Side chain replacements in a minibinder for a Planotetraspora alpha/beta hydrolase

The target is an alpha/beta hydrolase from Planotetraspora.

Target sequence: MENVIVVPGLGGSGHDHWQSYWLRDRRGAVRVEQRDWERPDRDEWVAELHDTVQRATGPVVLVAHSLGCHTVAHWAHRHDAQVRAALLVAPPDIDYSASHGAPIAGFGPPAANPLPFPTVLGPV

Starting binder sequence: MLRLKIKGRPIPPFNPGILYPEDGKEVAVEIYDEDGNKYSYIIAREDVPDLLEQLLDELEKEQ

Predicted starting complex, target first:
Amino acid sequence: MENVIVVPGLGGSGHDHWQSYWLRDRRGAVRVEQRDWERPDRDEWVAELHDTVQRATGPVVLVAHSLGCHTVAHWAHRHDAQVRAALLVAPPDIDYSASHGAPIAGFGPPAANPLPFPTVLGPV
Amino acid sequence: MLRLKIKGRPIPPFNPGILYPEDGKEVAVEIYDEDGNKYSYIIAREDVPDLLEQLLDELEKEQ
């Protein structure tokens, strides 16, 4: 039985987002909990994801949205982590969002060490 | 082995140099399996839950 871990983004991805609907309908899925959804810190968010994965009792499937995608990417890069699968939904362009006031500048990839999930999405 | 029926269009794997539409009705998604294979698409946002259920069903069949 797969351990589904949901990884929300800035603002917890909203109360009415598809992650919220799905979590209510599917038993056994776990949401990563962050101290402050409005003030993300990359290292703190990665640590909470890691702790959540470590508590799982079997194979993990990650389901990430928005900034959660970048949290997963940094986590996978920092930890030699194995998952059964990951579904990444709508990662934002970090540089664009940060230049417009979103408090997410620390989630971008380093130029010299690209993350396993290159995630550049922005306004069209 | 993942046999997913995706109602959308395939796109290249997520890449820092590529910008995707953000109009609220469609989203970019990427599935990453334990072998490192990537499956990337633009799909209707409302189809994300169905895609997730398909993924979980396929993974159980491979146990």
């Amino acid at each position: 039985m797969e351990n589904v871990i949901v990884v929300p983004g800035l603002g917890g991805s909203g109360h009415d987002h598809w992650q919220s609907y799905w979590l209510r309908d599917r038993r056994g899925a776990v949401r990563v909990e962050q101290r402050d959804w409005e003030r993300p810190d990359r290292d703190e968010w990665v640590a909470e994801l890691h702790d959540t994965v470590q508590r799982a009792t079997g194979p993990v499937v990650l389901v990430a949205h928005s900034l959660g995608c970048h949290t997963v990417a940094h986590w996978a890069h920092r930890h030699d982590a194995q998952v059964r699968a990951a579904l990444l939904v709508a990662p934002p362009d970090i540089d664009y969002s940060a230049s417009h006031g979103a408090p997410i500048a620390g989630f971008g990839p380093p130029a010299a060490n690209p993350l396993p999930f290159p995630t550049v999405l922005g306004p069209v | 082995m993942l046999r997913l029926k995706i109602k959308g269009r395939p796109i290249p794997p997520f890449n820092p140099g590529i910008l995707y539409p953000e109009d609220g009705k469609e989203v970019a998604v990427e599935i990453y399996d334990e072998d490192g294979n990537k499956y990337s698409y633009i799909i209707a946002r409302e189809d994300v839950p169905d895609l997730l259920e398909q993924l979980l069903d396929e993974l159980e069949k491979e146990q």

Nothing here has been made or tested, so all structures and binding outcomes are computed predictions.

Trial 1 is E62Q, in the binder's helix, where E62 only grazes target R84. The variant's predicted affinity is maintained, and the starting design remains the incumbent, the best design so far. Q62 grazes R84 too, so the negative charge probably contributes little.

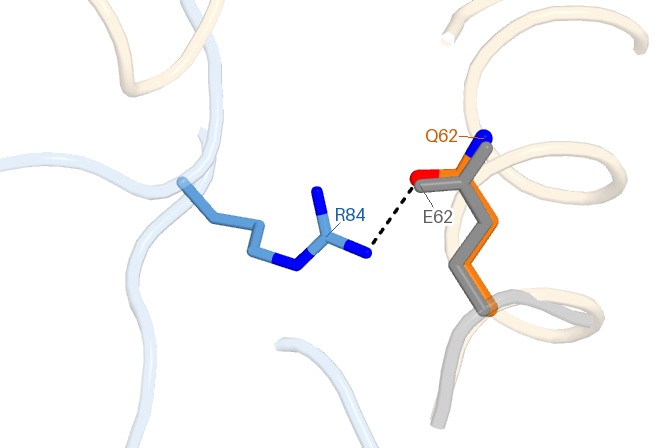
E62Q beside target R84, with the old side chain gray, the new one orange and target residues blue. Throughout, dashed lines are the polar contacts of just the one model drawn; some don't hold up in repeat predictions, and the text doesn't count them.

Trial 2 is L59A. This helix leucine rests against target E2, R84 and A85 and makes a backbone hydrogen bond to R84. The variant is predicted to be a much weaker binder than the incumbent. Alanine only brushes target V61 and R84, the pose shifts, and binder Q63 loses its hydrogen bond to target E2. A methyl group seems too small to seat this end of the helix.

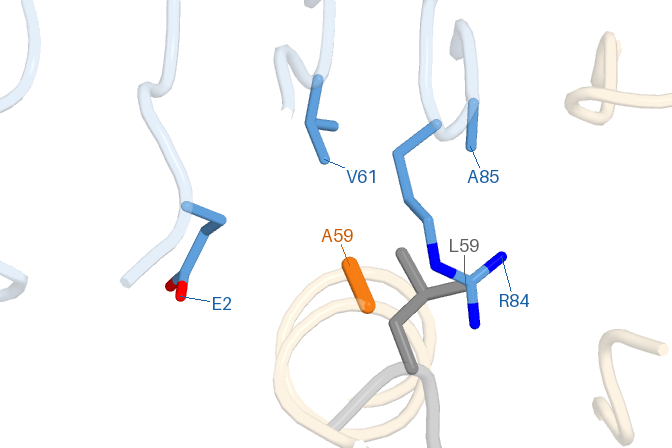
L59A with target E2, V61, R84 and A85.

Trial 3 is E30L, in the binder's first strand, where E30 pairs backbone to backbone with target L88. The short version: likely no change in binding. Leucine keeps the pairing and, in a shifted pose, adds contact with target L88 and F117. That extra nonpolar contact evidently isn't enough, and the incumbent stays.

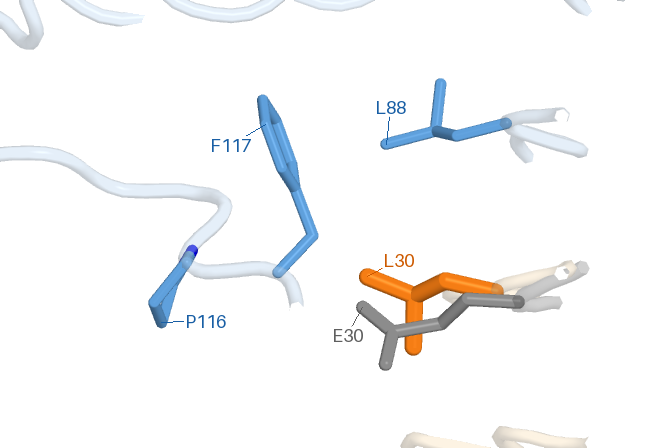
E30L with target L88, P116 and F117.

Trial 4 is L52F, replacing a helix leucine that lies against target W22, V63 and L87. Computationally, the variant binds comparably to the incumbent and is not kept. The ring holds V63 and L87 and reaches target V4, but binder positions 52, 53 and 56 all lose contact with W22. The gains and losses may simply cancel.

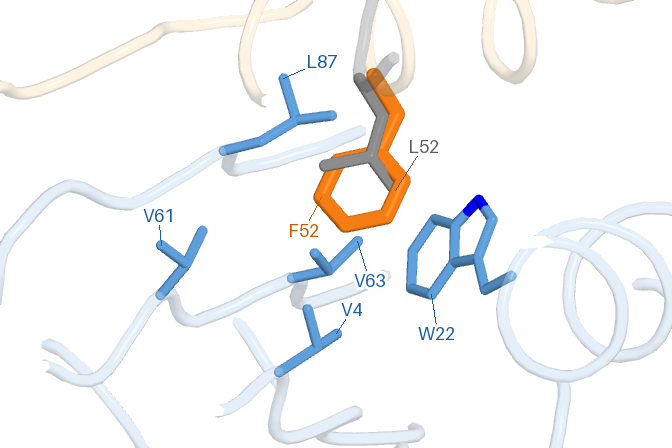
L52F with target V4, W22, V61, V63 and L87.

Trial 5 is P21K+E30T. Loop residue P21 grazes target V124, and E30 pairs with target L88. Predicted affinity increases, making this the new incumbent. K21 lightly touches target L121 and P123, while T30 keeps the pairing and meets F117. The pose shifts, bringing binder I11, I31 and Y32 against target P118, L87 and L88, respectively. Threonine suits strands and removing proline frees the loop backbone, so either replacement could be responsible.

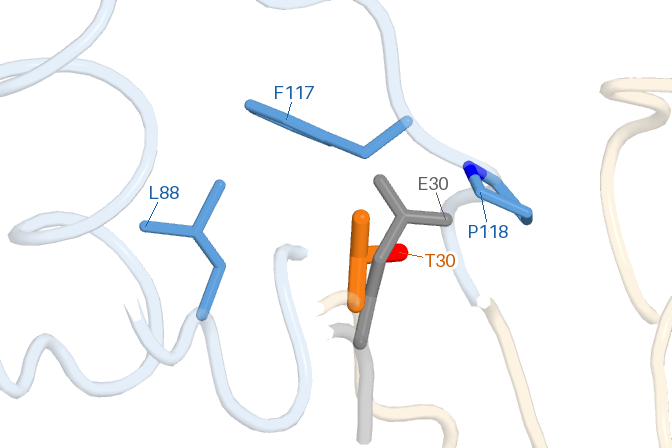
E30T with target L88, F117 and P118.

Trial 6 is A28P, at a strand position whose backbone hydrogen bonds to target A90. The variant is predicted to be as effective a binder as the incumbent, which stays. The bond survives, presumably through the carbonyl since proline has no amide hydrogen. The ring also contacts target A90 and V120, without apparent benefit.

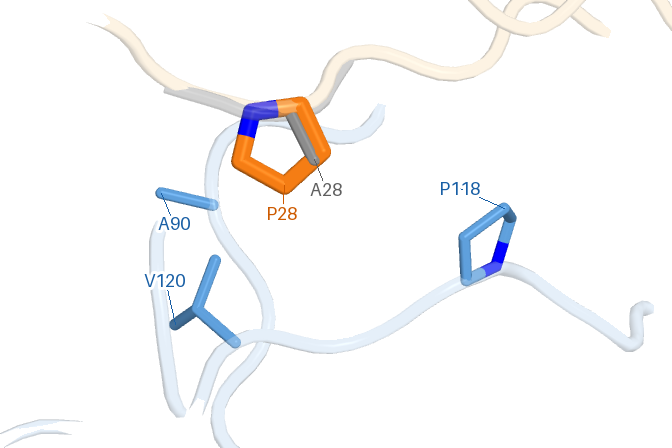
A28P with target A90, P118 and V120.

Trial 7 is L59F. In the incumbent, L59 contacts target R84 and A85 and has its backbone bond to R84. The short version: likely much worse binding. Phenylalanine lies against target V61 and A85 but gives up R84. With alanine also faring badly, the site appears to need leucine's size and shape, beyond mere hydrophobicity.

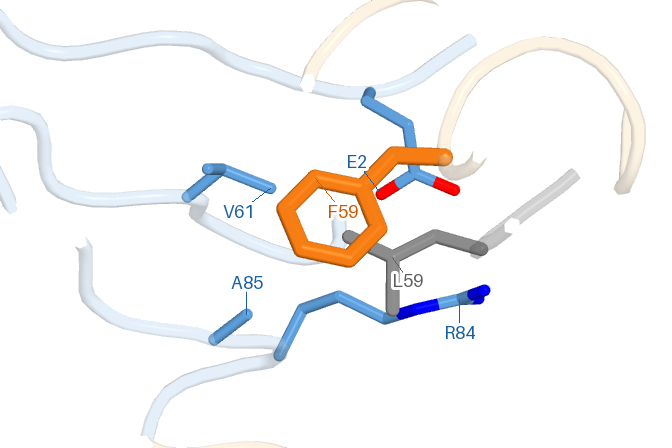
L59F with target E2, V61, R84 and A85.

Trial 8 is L55A, at a helix leucine that sits against target A85. Computationally, the variant binds far less favorably than the incumbent. Alanine just brushes target L87, and the pose shifts, separating binder I11, T30 and Y32 from target P118, F117 and L115. L55 may help set the helix against the strands, which would explain effects beyond its own modest contact.

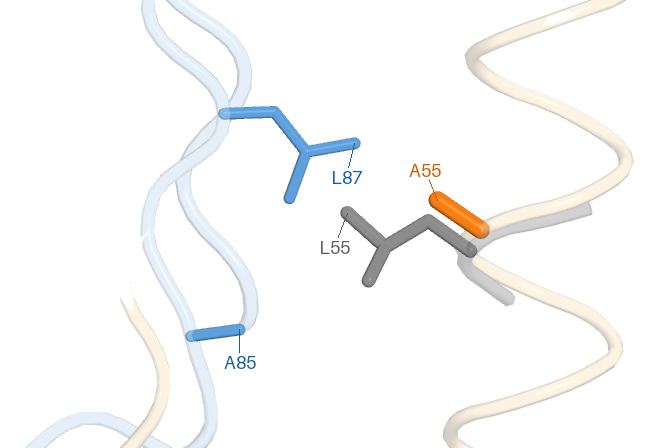
L55A with target A85 and L87.

Trial 9 is I18A, in the binder loop, where I18 only skims target T119 and L121. Predicted affinity decreases. Alanine makes no lasting contact with the target. So small a loss hardly explains the result, though isoleucine might help shape the loop.

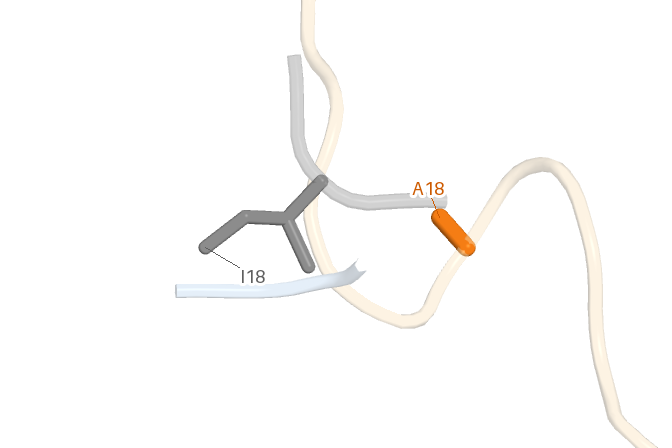
I18A, with the old binder laid onto the new pose and no target residue near enough to draw.

Trial 10 is P16T, at a loop proline lightly touching target P118 and T119. The variant is expected to be a much weaker binder than the incumbent. The model cannot place it reliably, so there are no new contacts to interpret. Proline's rigidity may hold the loop in a shape that fits the target.

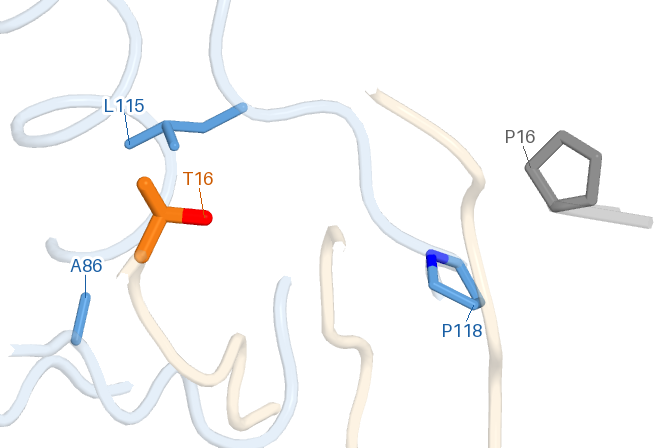
P16T laid onto the earlier design's pose, with target A86, L115 and P118.

Trial 11 is L55Y, again replacing the leucine against target A85. The short version: likely much worse binding. Tyrosine contacts target A85, A86 and L87 and hydrogen bonds to the A86 backbone. However, the pose shifts, and binder I11, T30 and I31 lose target P118, F117 and L87. As with alanine, changing the size here seems to upset the fit elsewhere.

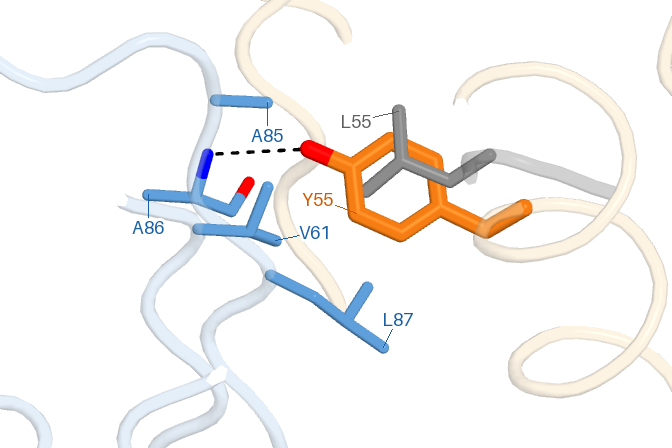
L55Y with target V61, A85, A86 and L87.

Trial 12 is E22L, at a loop glutamate that scarcely reaches target L121. Computationally, the variant binds more favorably and becomes the incumbent, carrying P21K+E30T+E22L. Leucine settles against target V120 and pairs backbone to backbone with L121. Binder Y20 gains contact with target P118, and binder R45 hydrogen bonds to the backbone of target V124. A nonpolar side chain probably suits this hydrophobic stretch better than a carboxylate and lets the backbones meet.

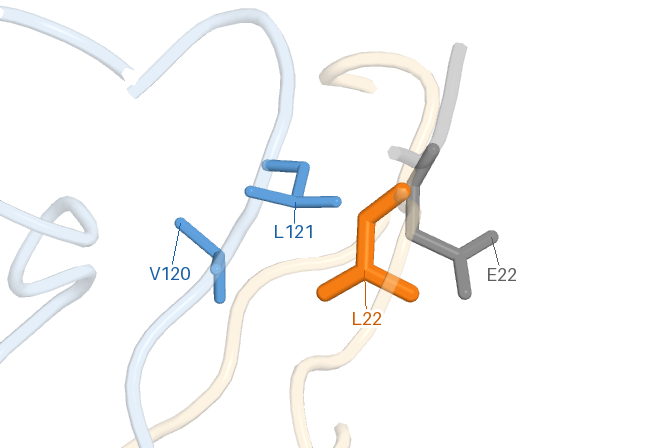
E22L with target V120 and L121.

Trial 13 is G17P+Y32H. Loop residue G17 has no persistent target contact. Strand residue Y32 pairs with target A86, lies against L88, L115 and P116, and hydrogen bonds to the P116 backbone. Predicted affinity decreases sharply, and no trustworthy pose emerges. Proline could forbid a conformation that glycine allows, or the smaller, more polar histidine could fit the tyrosine's site poorly. This trial can't separate the two.

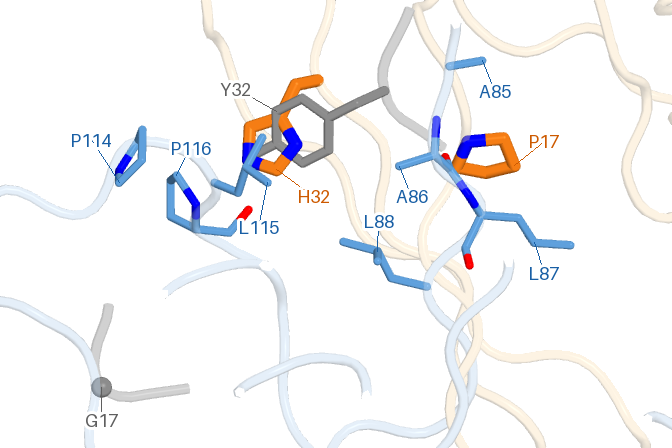
G17P+Y32H laid onto the earlier design's pose, with target residues including A86, L88, L115 and P116.

Trial 14 is V27I+R45T. Strand residue V27 contacts target A90, and helix residue R45 bonds to the backbone of target V124. The variant is predicted to be a far weaker binder than the incumbent. I27 contacts target V89 instead, and T45 has no stable partner. Farther along the helix, binder L59 and Q63 lose target V61 and E2. Losing arginine's reach is a plausible cause, but so is the added bulk at 27.

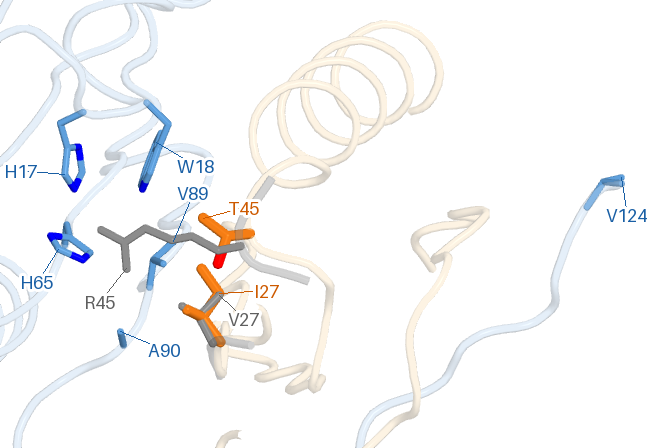
V27I+R45T with target residues including W18, V89, A90 and V124.

Trial 15 is A28M+R45E, changing the residues bonded to the backbones of target A90 and V124, respectively. The short version: likely worse binding. Methionine keeps the A90 bond and adds contact with target P118 and V120. Glutamate lies against target W18 and drops the V124 bond, and binder L22 no longer pairs with target L121. Both variants lacking R45 fare worse, which suggests it helps secure the target's tail, though neither isolates it.

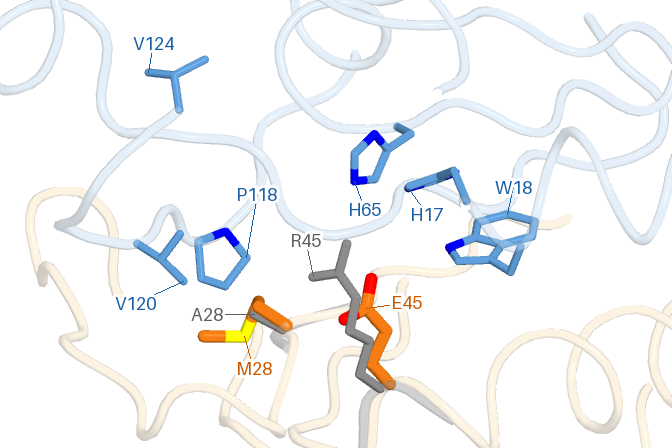
A28M+R45E with target residues including W18, P118, V120 and V124.

Trial 16 is Y20N. This loop tyrosine rests on target P118, and its backbone pairs with T119 and L121. Computationally, the variant binds less favorably than the incumbent. In a shifted pose, asparagine contacts target D93 and Y96, hydrogen bonding to D93. Binder I11, L19 and L22 lose target P118, L121 and V120. The aromatic ring probably keeps the loop aligned for backbone pairing.

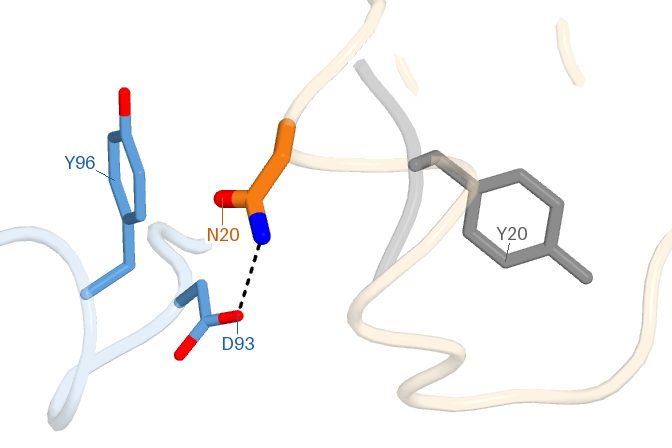
Y20N with target D93 and Y96, the old binder laid onto the new pose.

Trial 17 is A28F+L52V. A28 pairs with target A90, and L52 contacts target W22, V63 and L87. Predicted affinity decreases. Phenylalanine keeps the pairing and adds target P118, T119 and V120, while valine trades W22 for target L23. Crowding at 28 or underfilling at 52 could be responsible. Losing the W22 contact is an incomplete explanation, since L52F loses it at no net cost.

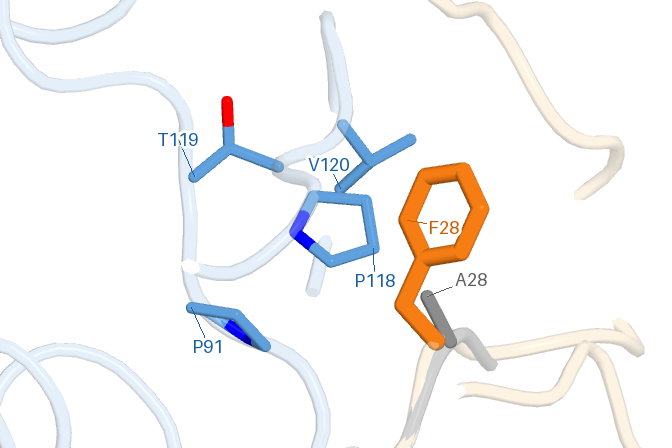
A28F with target P91, P118, T119 and V120.

The best design overall is the incumbent from trial 12, carrying P21K+E22L+E30T. It is predicted to bind better than the start, with a confidently modelled interface.

Final binder sequence: MLRLKIKGRPIPPFNPGILYKLDGKEVAVTIYDEDGNKYSYIIAREDVPDLLEQLLDELEKEQ

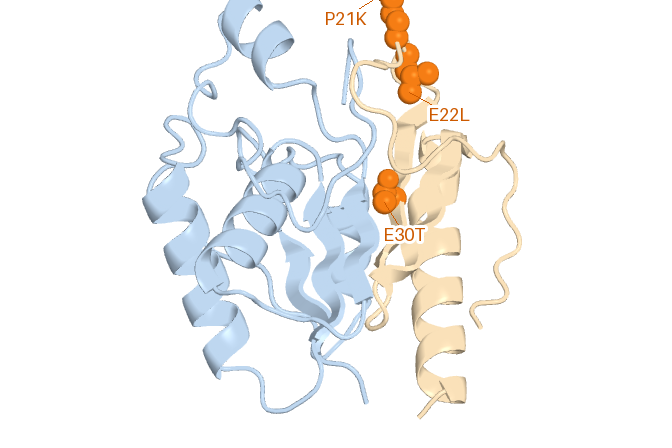
The final complex, with the target pale blue, the binder pale orange and the changed side chains as orange spheres.

The predictions favor a binder that pairs backbones with the target in two places. Binder A28, T30, Y32 and E34 run along target A90, L88, A86 and R84, while binder Y20 and L22 pair with target T119 and L121. The preferred side chains are aromatic at 20, nonpolar at 22 and compact at 28. Lysine at 21 and threonine at 30 are supported only as a pair. The case for keeping G17, V27, Y32 and R45 also rests on double replacements.

On the binder's helix, the predictions favor hydrophobic residues of the right size. Position 52, over target V63 and L87, accepts leucine or phenylalanine, whereas 55 and 59, near target A85, prefer leucine to both alanine and the aromatics tried. Avoid resizing those two, and keep P16 and I18 despite their light contacts. Be wary of replacements that add local contacts while pulling the binder off target F117 through L121.